Scientist: The target is mouse StAR-related lipid transfer protein 4 (Stard4): ASISTKLQNTLIQYHSIKEDEWRVAKKVKDVTVWRKPSEEFNGYLYKAQGVMDDVVNNVIDHIRPGPWRLDWDRLMTSLDVLEHFEENCCVMRYTTAGQLLNIISPREFVDFSYTVGYEEGLLSCGVSVEWSETRPEFVRGYNHPCGWFCVPLKDSPSQSLLTGYIQTDLRGMIPQSAVDTAMASTLANFYSDLRKGLR

The starting antibody Fv is: VH: QVQLQESGPGLVKPSQTLSLTCTVSGYSISSGYYWGWIRQHPGKGLEWIGSIYHSGSTYYNPSLKSLVTISADTSKNQFSLKLSSVTAADTAVYYCAREVDYYWSEGYMDVWGQGTTVTVSS VL: DIQMTQSPSSVSASVGDRVTITCKASQGINSYLAWYQQKPGKAPEPLIYAASYLQSGVPSRFSGSGSGTDFTLTISSLQPEDFATYYCQQSYSTPYTFGQGTKLEIK

Structure prediction before any mutation:
Amino acid sequence: ASISTKLQNTLIQYHSIKEDEWRVAKKVKDVTVWRKPSEEFNGYLYKAQGVMDDVVNNVIDHIRPGPWRLDWDRLMTSLDVLEHFEENCCVMRYTTAGQLLNIISPREFVDFSYTVGYEEGLLSCGVSVEWSETRPEFVRGYNHPCGWFCVPLKDSPSQSLLTGYIQTDLRGMIPQSAVDTAMASTLANFYSDLRKGLR
Amino acid sequence: QVQLQESGPGLVKPSQTLSLTCTVSGYSISSGYYWGWIRQHPGKGLEWIGSIYHSGSTYYNPSLKSLVTISADTSKNQFSLKLSSVTAADTAVYYCAREVDYYWSEGYMDVWGQGTTVTVSS
Amino acid sequence: DIQMTQSPSSVSASVGDRVTITCKASQGINSYLAWYQQKPGKAPEPLIYAASYLQSGVPSRFSGSGSGTDFTLTISSLQPEDFATYYCQQSYSTPYTFGQGTKLEIK
């Protein structure tokens, strides 16, 4: 199977994980973040969910690789499309700002990105790929299968439900408590920053 | 340097609406952060009332949600609290505060006003 | 709602003493905890965020520790300006909630 098909199937599997397997990690301002141990690495698989005051296509267009991501995402400091395969898939390289008074130094990621239909909405998913070029100012992190499901709200057609699955190996020597604090906060802030960016 | 100052009546009769305004200087409320109200009851400590983002998104303590309204006026660099149908239990010192909206310290109040005492009495 | 319980309610101490104040959450809140200092007639002032990080300008004699449900604020060598009431606050979930306060008095 293609990398895109395997990635899509993995995210659909995560989306089927029963509610009682998740533990709440943070719950603020109408966003809930959960986590469970990752099967991919020594760390956590995070789930986040919240309602967006916009339609699926616009929400996902602001999340997927594209011209608007850097306008709203305060964590992301750069984004380059390295290879473009189709309109819905590419390899991108992006960087993140330092966190927790630079206890988590700036990271870079090189990810395969794939966007596809899911029920009445969209799934935008990704996974890190090997890329030999490194830069000394960044630690190369690794995203295990991750993605964002966005579907319309049935009773409110101008709104959508955004659900994310994130499992990032930040690499390097970082205390686990700092990783855990940063990951849950980053996911909660993702929603608030996206809401501000959608207008 | 960011400064917050509460203003409004110090005495309110039961069943009336308490109305307070926070004036912000040294920072534009349209530039970020959440802007919140906290009250301190005599002998009981601090209670978060709610917070607003300048675009109008509001978040309220569920215990007060049906009685409270927080609004922002970015042209005056102010945000306001209205609390309806007050009782003696609403007697408190009311503080406005800037709530951090970024990264690992979200919900942390990094700048506070001086506070204004509100007494609810016949 | 997450209940925050502080201990002790008050403590008497002398200048130079080491003072420890505790805060207990009714459920796990990771490290989403802040500490504030309030002097009589004044607003609370920020001291510590994320359980252990000092606000800019806060003297190094203040320190915070803990995660999960149990948190501690320590003043390593008490100074005259440290006599105040101290509050903890969780930011793990809304509504945000505060401890009932610990009053630190001069002996």
């Amino acid at each position: 199977a293609s990398i895109s098909t395997k990635l899509q199937n993995t995210l659909i599997q995560y989306h089927s994980i029963k509610e009682d397997e998740w533990r709440v990690a943070k719950k603020v301002k109408d966003v809930t973040v959960w986590r469970k141990p990752s099967e991919e690495f020594n760390g956590y698989l995070y789930k986040a969910q919240g309602v967006m005051d916009d339609v699926v296509n616009n929400v996902i267009d602001h999340i997927r690789p594209g011209p608007w991501r850097l306008d709203w995402d305060r964590l992301m400091t750069s984004l380059d499309v390295l290879e473009h395969f189709e309109e819905n898939c590419c390899v991108m390289r992006y960087t993140t700002a330092g966190q927790l008074l630079n206890i988590i130094s700036p990271r870079e990621f090189v990810d395969f990105s794939y966007t596809v239909g899911y029920e009445e909405g969209l799934l935008s998913c990704g996974v890190s790929v090997e890329w030999s070029e490194t830069r000394p100012e960044f630690v190369r992190g690794y995203n295990h299968p991750c993605g964002w499901f966005c579907v319309p709200l049935k009773d409110s057609p101008s709104q959508s439900l955004l659900t994310g699955y994130i499992q990032t190996d930040l690499r390097g020597m970082i205390p686990q408590s700092a990783v855990d604090t940063a990951m849950a906060s980053t996911l909660a802030n993702f929603y608030s920053d996206l809401r501000k960016g959608l207008r | 340097q960011v400064q917050l100052q509460e203003s409004g009546p110090g005495l309110v009769k039961p069943s009336q609406t308490l109305s307070l305004t926070c004036t912000v200087s040294g920072y534009s409320i349209s530039s970020g952060y959440y802007w919140g109200w906290i009250r301190q009851h005599p002998g009981k400590g601090l209670e978060w009332i709610g917070s607003i983002y300048h675009s109008g998104s509001t978040y309220y303590n569920p215990s007060l949600k049906s009685l409270v309204t927080i609004s922002a006026d970015t042209s005056k660099n102010q945000f306001s609290l209205k609390l309806s149908s007050v009782t003696a239990a609403d007697t408190a010192v009311y503080y406005c505060a800037r709530e951090v909206d970024y990264y690992w310290s979200e919900g942390y109040m990094d700048v506070w006003g001086q506070g204004t005492t509100v007494t609810v009495s016949s | 709602d997450i209940q925050m319980t502080q201990s002790p309610s008050s403590v008497s101490a002398s200048v130079g003493d080491r003072v420890t104040i505790t805060c207990k959450a009714s459920q796990g809140i990771n490290s989403y905890l802040a500490w504030y200092q309030q002097k009589p007639g004044k607003a609370p002032e920020p001291l510590i965020y994320a359980a252990s990080y000092l606000q800019s300008g806060v003297p190094s004699r203040f320190s915070g520790s803990g995660s999960g449900t149990d948190f501690t604020l320590t003043i390593s060598s008490l100074q005259p300006e440290d006599f105040a009431t101290y509050y903890c606050q969780q930011s793990y979930s809304t509504p945000y909630t505060f401890g009932q306060g610990t009053k630190l008095e001069i002996k």

Where do they meet?

Colleague: The site spans the target's lysine-rich stretch from Ala25 to Asp30, loops around Arg74 and Leu100, and helical residues from Ser177 to Lys196. Antibody residues are marked heavy or light, unmarked ones are the target's, and numbering is sequential along each chain. All structures and binding effects here are a prediction model's plausible guesses, not measurements.

Scientist: The first candidate combines heavy p.Trp104Asp with light p.Ser31Tyr and p.Tyr53Leu. The tryptophan rests on Leu100 and Thr181, the serine grazes Thr181, and light Tyr53 touches Leu101 and Ile103. Does it retain, exceed or fall short of the starting template's binding?

Colleague: It probably falls short, by prediction. Heavy Asp104 hydrogen-bonds to Leu100's backbone and light Tyr31 meets Ser177 and Thr181, but light Leu53 loses the hydrophobic contacts, a possible cost.

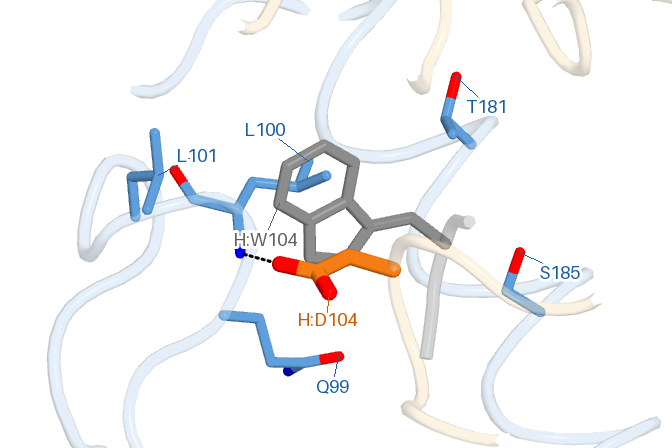
Heavy p.Trp104Asp near Leu100 and Thr181, with the old side chain gray, the new orange and target residues blue. Throughout, dashed lines are the polar contacts of just the one model drawn; the text counts only contacts that most of the models share.

Scientist: Is heavy p.Trp104Asp a gain or a loss alongside heavy p.Ser105Ala, whose serine has no stable contact?

Colleague: A predicted gain, making this the template. Heavy Asp104 keeps Leu100 but leaves Thr181, and heavy Ala105 has no partner. The contacts don't explain the improvement.

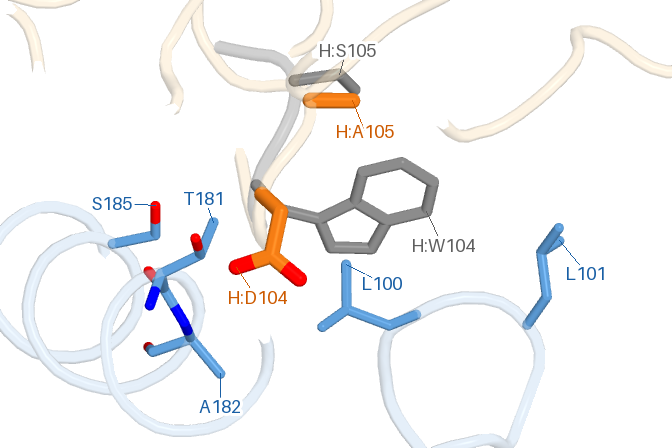
Heavy p.Trp104Asp and p.Ser105Ala near Leu100 and Thr181.

Scientist: Heavy Glu106 forms a salt bridge with Lys29. Would heavy p.Glu106Phe with p.Ala105Ser leave binding unaffected?

Colleague: No, modelled binding probably drops. The ring touches Lys26, Val28, Lys29, Ala188 and Asn189, but that may not repay losing the charge pair and, elsewhere, hydrogen bonds to Ser185 and Asn189.

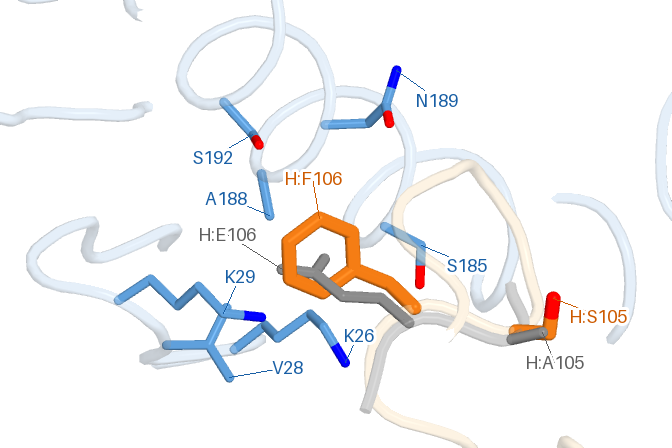
Heavy p.Glu106Phe and p.Ala105Ser near Lys29 and Asn189.

Scientist: Heavy Tyr103 touches Leu75 and Gln99, and its backbone bonds to Asn189. How does heavy p.Tyr103Leu, with the reversions p.Asp104Trp and p.Ala105Ser, compare with the template?

Colleague: It retains the predicted binding. Heavy Leu103 lies against Gln99 and Asn189, and heavy Trp104 against Gln99 and Leu100, perhaps offsetting the lost contacts.

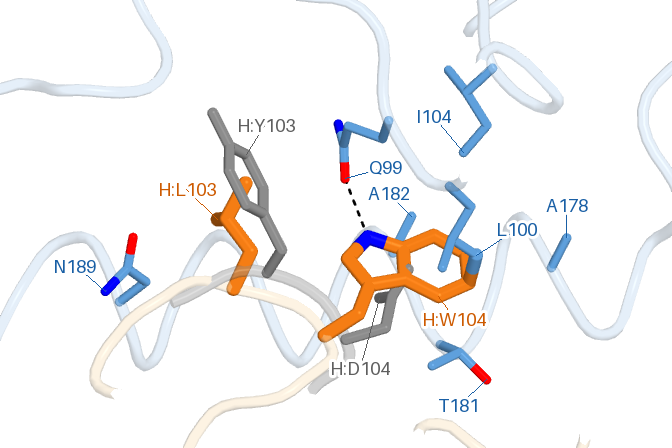
Heavy p.Tyr103Leu and p.Asp104Trp near Gln99, Leu100 and Asn189.

Scientist: Take heavy p.Ser57Asp and p.Ala105Ser with light p.Ser93Asp. Of the old residues, only light Ser93 has a steady partner, Lys27. Gain or loss?

Colleague: A large computed loss. Heavy Asp57 touches Lys196 and light Asp93 touches Lys27, neither forming a salt bridge. Meanwhile heavy Glu99 and Tyr34 let go of Lys29, and heavy Asp101 loses its backbone bond to Arg74. The added charges may disturb existing pairings.

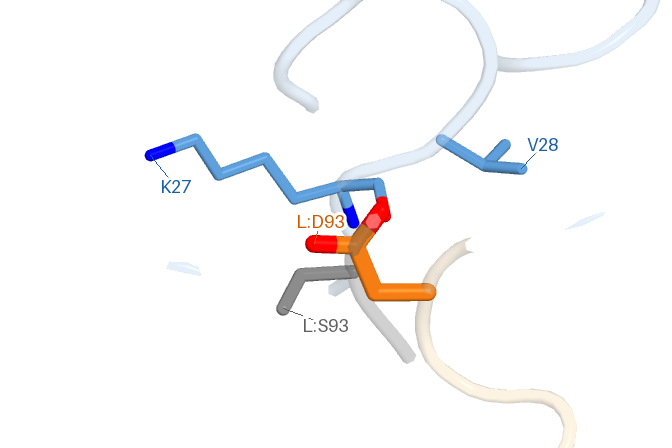
Light p.Ser93Asp near Lys27 and Val28.

Scientist: Is binding unaffected by heavy p.Tyr103Phe and p.Ala105Ser, which removes the hydroxyl from the ring beside Leu75 and Gln99?

Colleague: Yes, essentially, in the model. Phenylalanine keeps both neighbours and touches Asn189 without the backbone bond, so the hydroxyl seems dispensable.

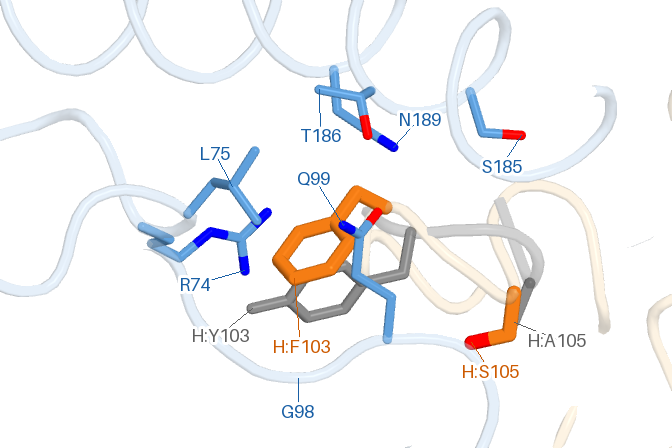
Heavy p.Tyr103Phe and p.Ala105Ser near Leu75, Gln99 and Asn189.

Scientist: Light Tyr92 lies along Val24, Ala25 and Lys26, bonding to the backbones of Val24 and Lys27. Light Ala34 has no lasting contact. Where do light p.Tyr92Trp and p.Ala34Val leave binding relative to the template?

Colleague: Predicted binding far exceeds it, and this becomes the template. The pose shifts. Light Trp92 hydrogen-bonds with Ala25's backbone and with Lys26, and nestles against Lys26, Thr181 and Ala184, while light Asn30 switches from Ala25 to Thr181. The larger ring plausibly bridges strand and helix, though light Val34 could help indirectly.

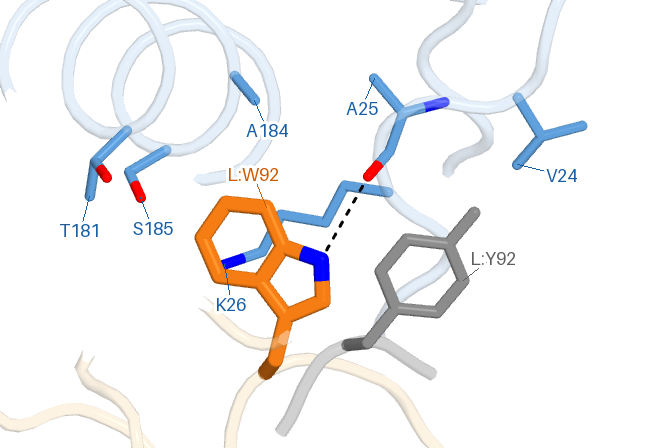
Light p.Tyr92Trp near Lys26, Thr181 and Ala184.

Scientist: Light p.Trp92Tyr replaces that bridging ring, alongside light p.Val34Ala and heavy p.Ala105Thr at noncontacting positions. Is that a gain or a loss?

Colleague: Probably a loss, as modelled. Light Tyr92 and Asn30 return to the strand, and heavy Thr105 only brushes Asn189. Giving up those light-chain contacts with the helix may be responsible.

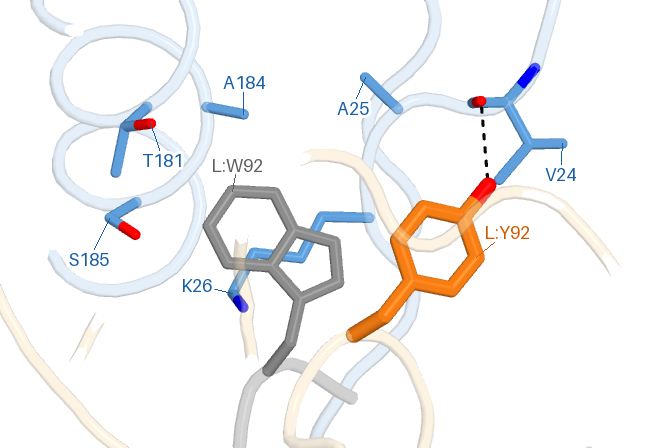
Light p.Trp92Tyr near Val24, Lys26 and Thr181.

Scientist: Heavy p.Ser57Asn, light p.Lys24Arg and light p.Val34Ala all replace residues without stable contacts. Is binding unaffected?

Colleague: Yes, predicted binding barely moves. Heavy Asn57 touches Arg195 and hydrogen-bonds to Arg199, while light Trp92 trades packing against Thr181 for Ala25. Since the valine can go here, the tryptophan looks the likelier source of the earlier gain.

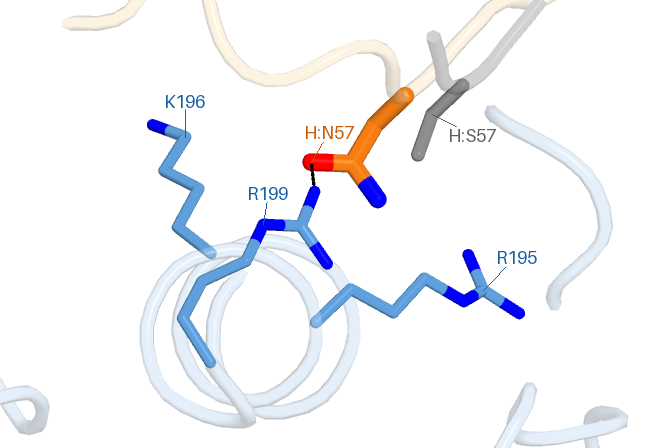
Heavy p.Ser57Asn near Arg195, Lys196 and Arg199.

Scientist: Light p.Trp92Tyr and p.Val34Ala again remove the bridging ring and the valine, now with heavy p.Ala105Leu. Does this candidate match the template?

Colleague: It is predicted to fall far short. Heavy Leu105 reaches Leu100, but the pose moves and heavy Asp101 loses its Lys196 salt bridge and its backbone bond to Arg74. Only leucine distinguishes this from the threonine candidate, suggesting that bulk here displaces the loop.

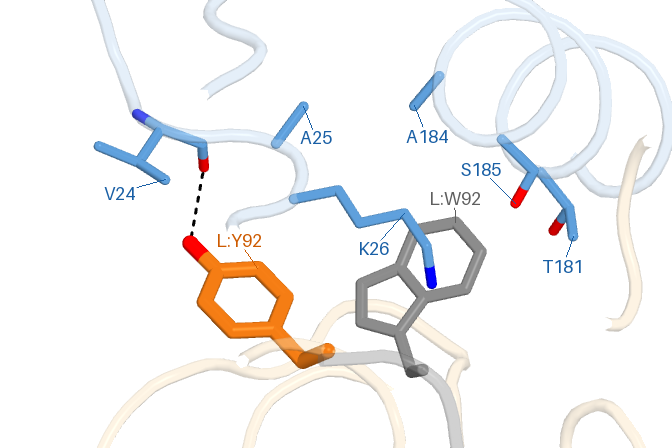
Light p.Trp92Tyr near Ala25, Lys26 and Ala184.

Scientist: Heavy Tyr102 now only skims Arg74, and heavy Ser57 has no partner. Do heavy p.Tyr102Glu and p.Ser57Asn bring a gain or a loss?

Colleague: A computed gain, and both enter the template. Heavy Glu102 just grazes Arg74, as heavy Asn57 does Arg195 and Lys196. Longer-range attraction between glutamate and this basic patch might help, but the contacts don't settle it.

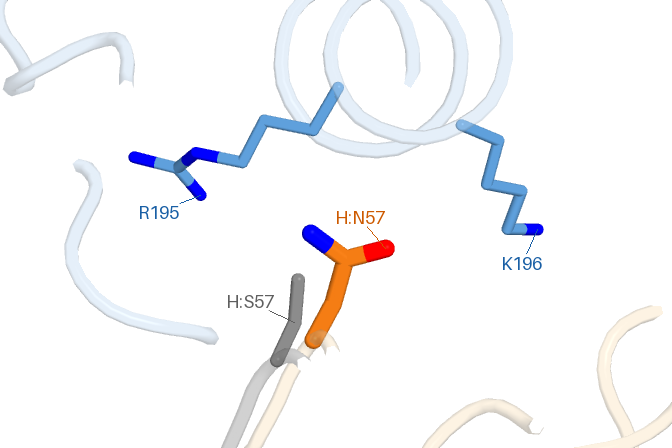
Heavy p.Ser57Asn near Arg195 and Lys196.

Scientist: Light Asn30 touches and hydrogen-bonds to Thr181. Is it true that light p.Asn30Tyr leaves binding unaffected?

Colleague: Yes, essentially, by prediction. The ring leans on Asp180 and Thr181, apparently an even exchange of a hydrogen bond for packing.

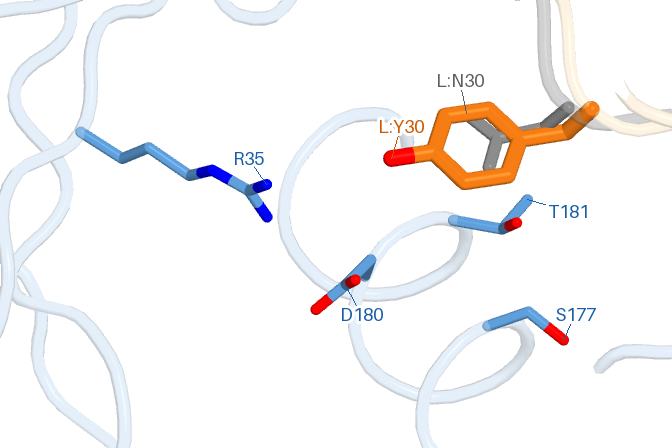
Light p.Asn30Tyr near Asp180 and Thr181.

Scientist: Heavy Glu106 now bonds to Asn189, and light Tyr53 touches Leu101. How do heavy p.Glu106Tyr, light p.Tyr53Thr and light p.Asn30Tyr together measure up?

Colleague: They retain the template's expected binding. Heavy Tyr106 hydrogen-bonds to Lys26, light Tyr30 packs as before, and light Thr53 loses Leu101. That hydrophobic contact therefore seems inessential, at least in this combination.

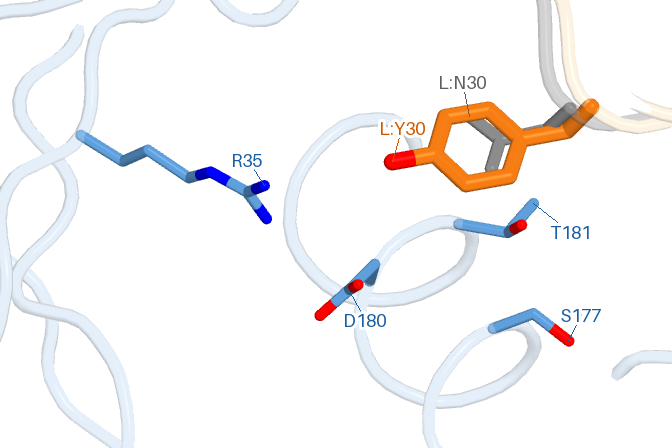
Light p.Asn30Tyr near Ser177, Asp180 and Thr181.

Scientist: And heavy p.Glu106Tyr alone, replacing that Asn189 partner: gain or loss?

Colleague: Seemingly neither, a wash in the model. Tyrosine bonds to Lys26, while the backbones of heavy Tyr103 and light Trp92 regain bonds to Asn189 and Lys26, respectively. Unlike the earlier phenylalanine, this ring offers a hydroxyl and displaces no salt bridge, which may explain the tolerance.

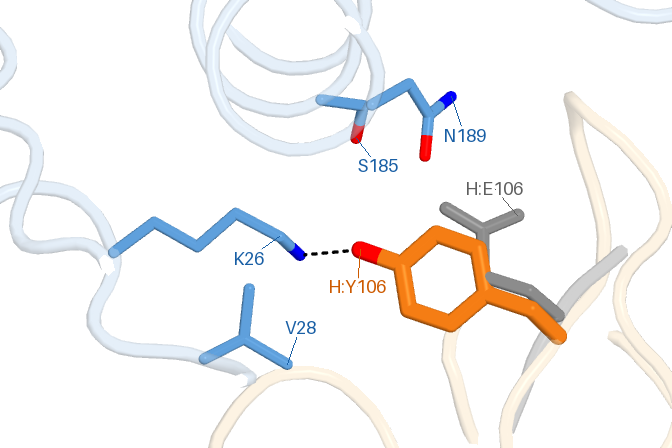
Heavy p.Glu106Tyr near Lys26 and Asn189.

Scientist: Which design is best overall?

Colleague: The one carrying heavy p.Ser57Asn, p.Tyr102Glu, p.Trp104Asp and p.Ser105Ala with light p.Ala34Val and p.Tyr92Trp. It has a confidently modelled interface and is predicted to bind far better than the start: VH: QVQLQESGPGLVKPSQTLSLTCTVSGYSISSGYYWGWIRQHPGKGLEWIGSIYHSGNTYYNPSLKSLVTISADTSKNQFSLKLSSVTAADTAVYYCAREVDEYDAEGYMDVWGQGTTVTVSS VL: DIQMTQSPSSVSASVGDRVTITCKASQGINSYLVWYQQKPGKAPEPLIYAASYLQSGVPSRFSGSGSGTDFTLTISSLQPEDFATYYCQQSWSTPYTFGQGTKLEIK

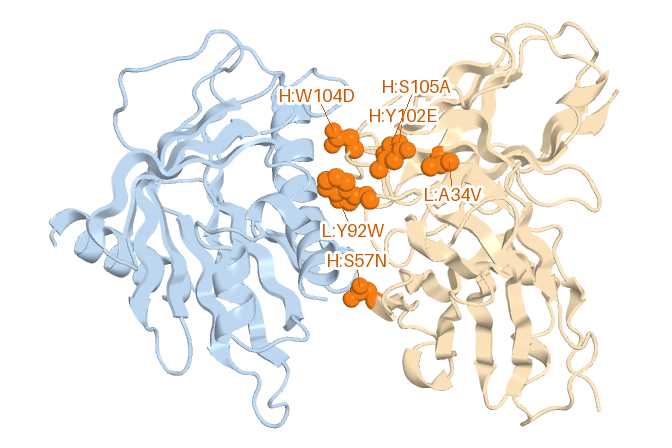
The final complex, with the target pale blue, the binder pale orange and side chains that differ from the start as orange spheres.

Scientist: What does this target want from a binder?

Colleague: The predictions favor tryptophan at light 92, spanning Lys26 and the helix at Thr181 and Ala184, with light Ser93 and Thr94 bonding to the backbone around Lys27. They also favor well-placed acids: heavy Asp101 pairs with Arg74 and Lys196, and heavy Glu99 with Lys29, which heavy Tyr34, heavy Tyr59 and light Tyr96 surround.

In the heavy chain, Asp104 with Ala105 and Asn57 with Glu102 are favored as pairs. There is latitude for phenylalanine or leucine at heavy 103 in the combinations seen, and for tyrosine at heavy 106 or light 30. The predictions argue against bulk at heavy 105, and against adding acids or hydrophobic packing at the expense of established salt bridges.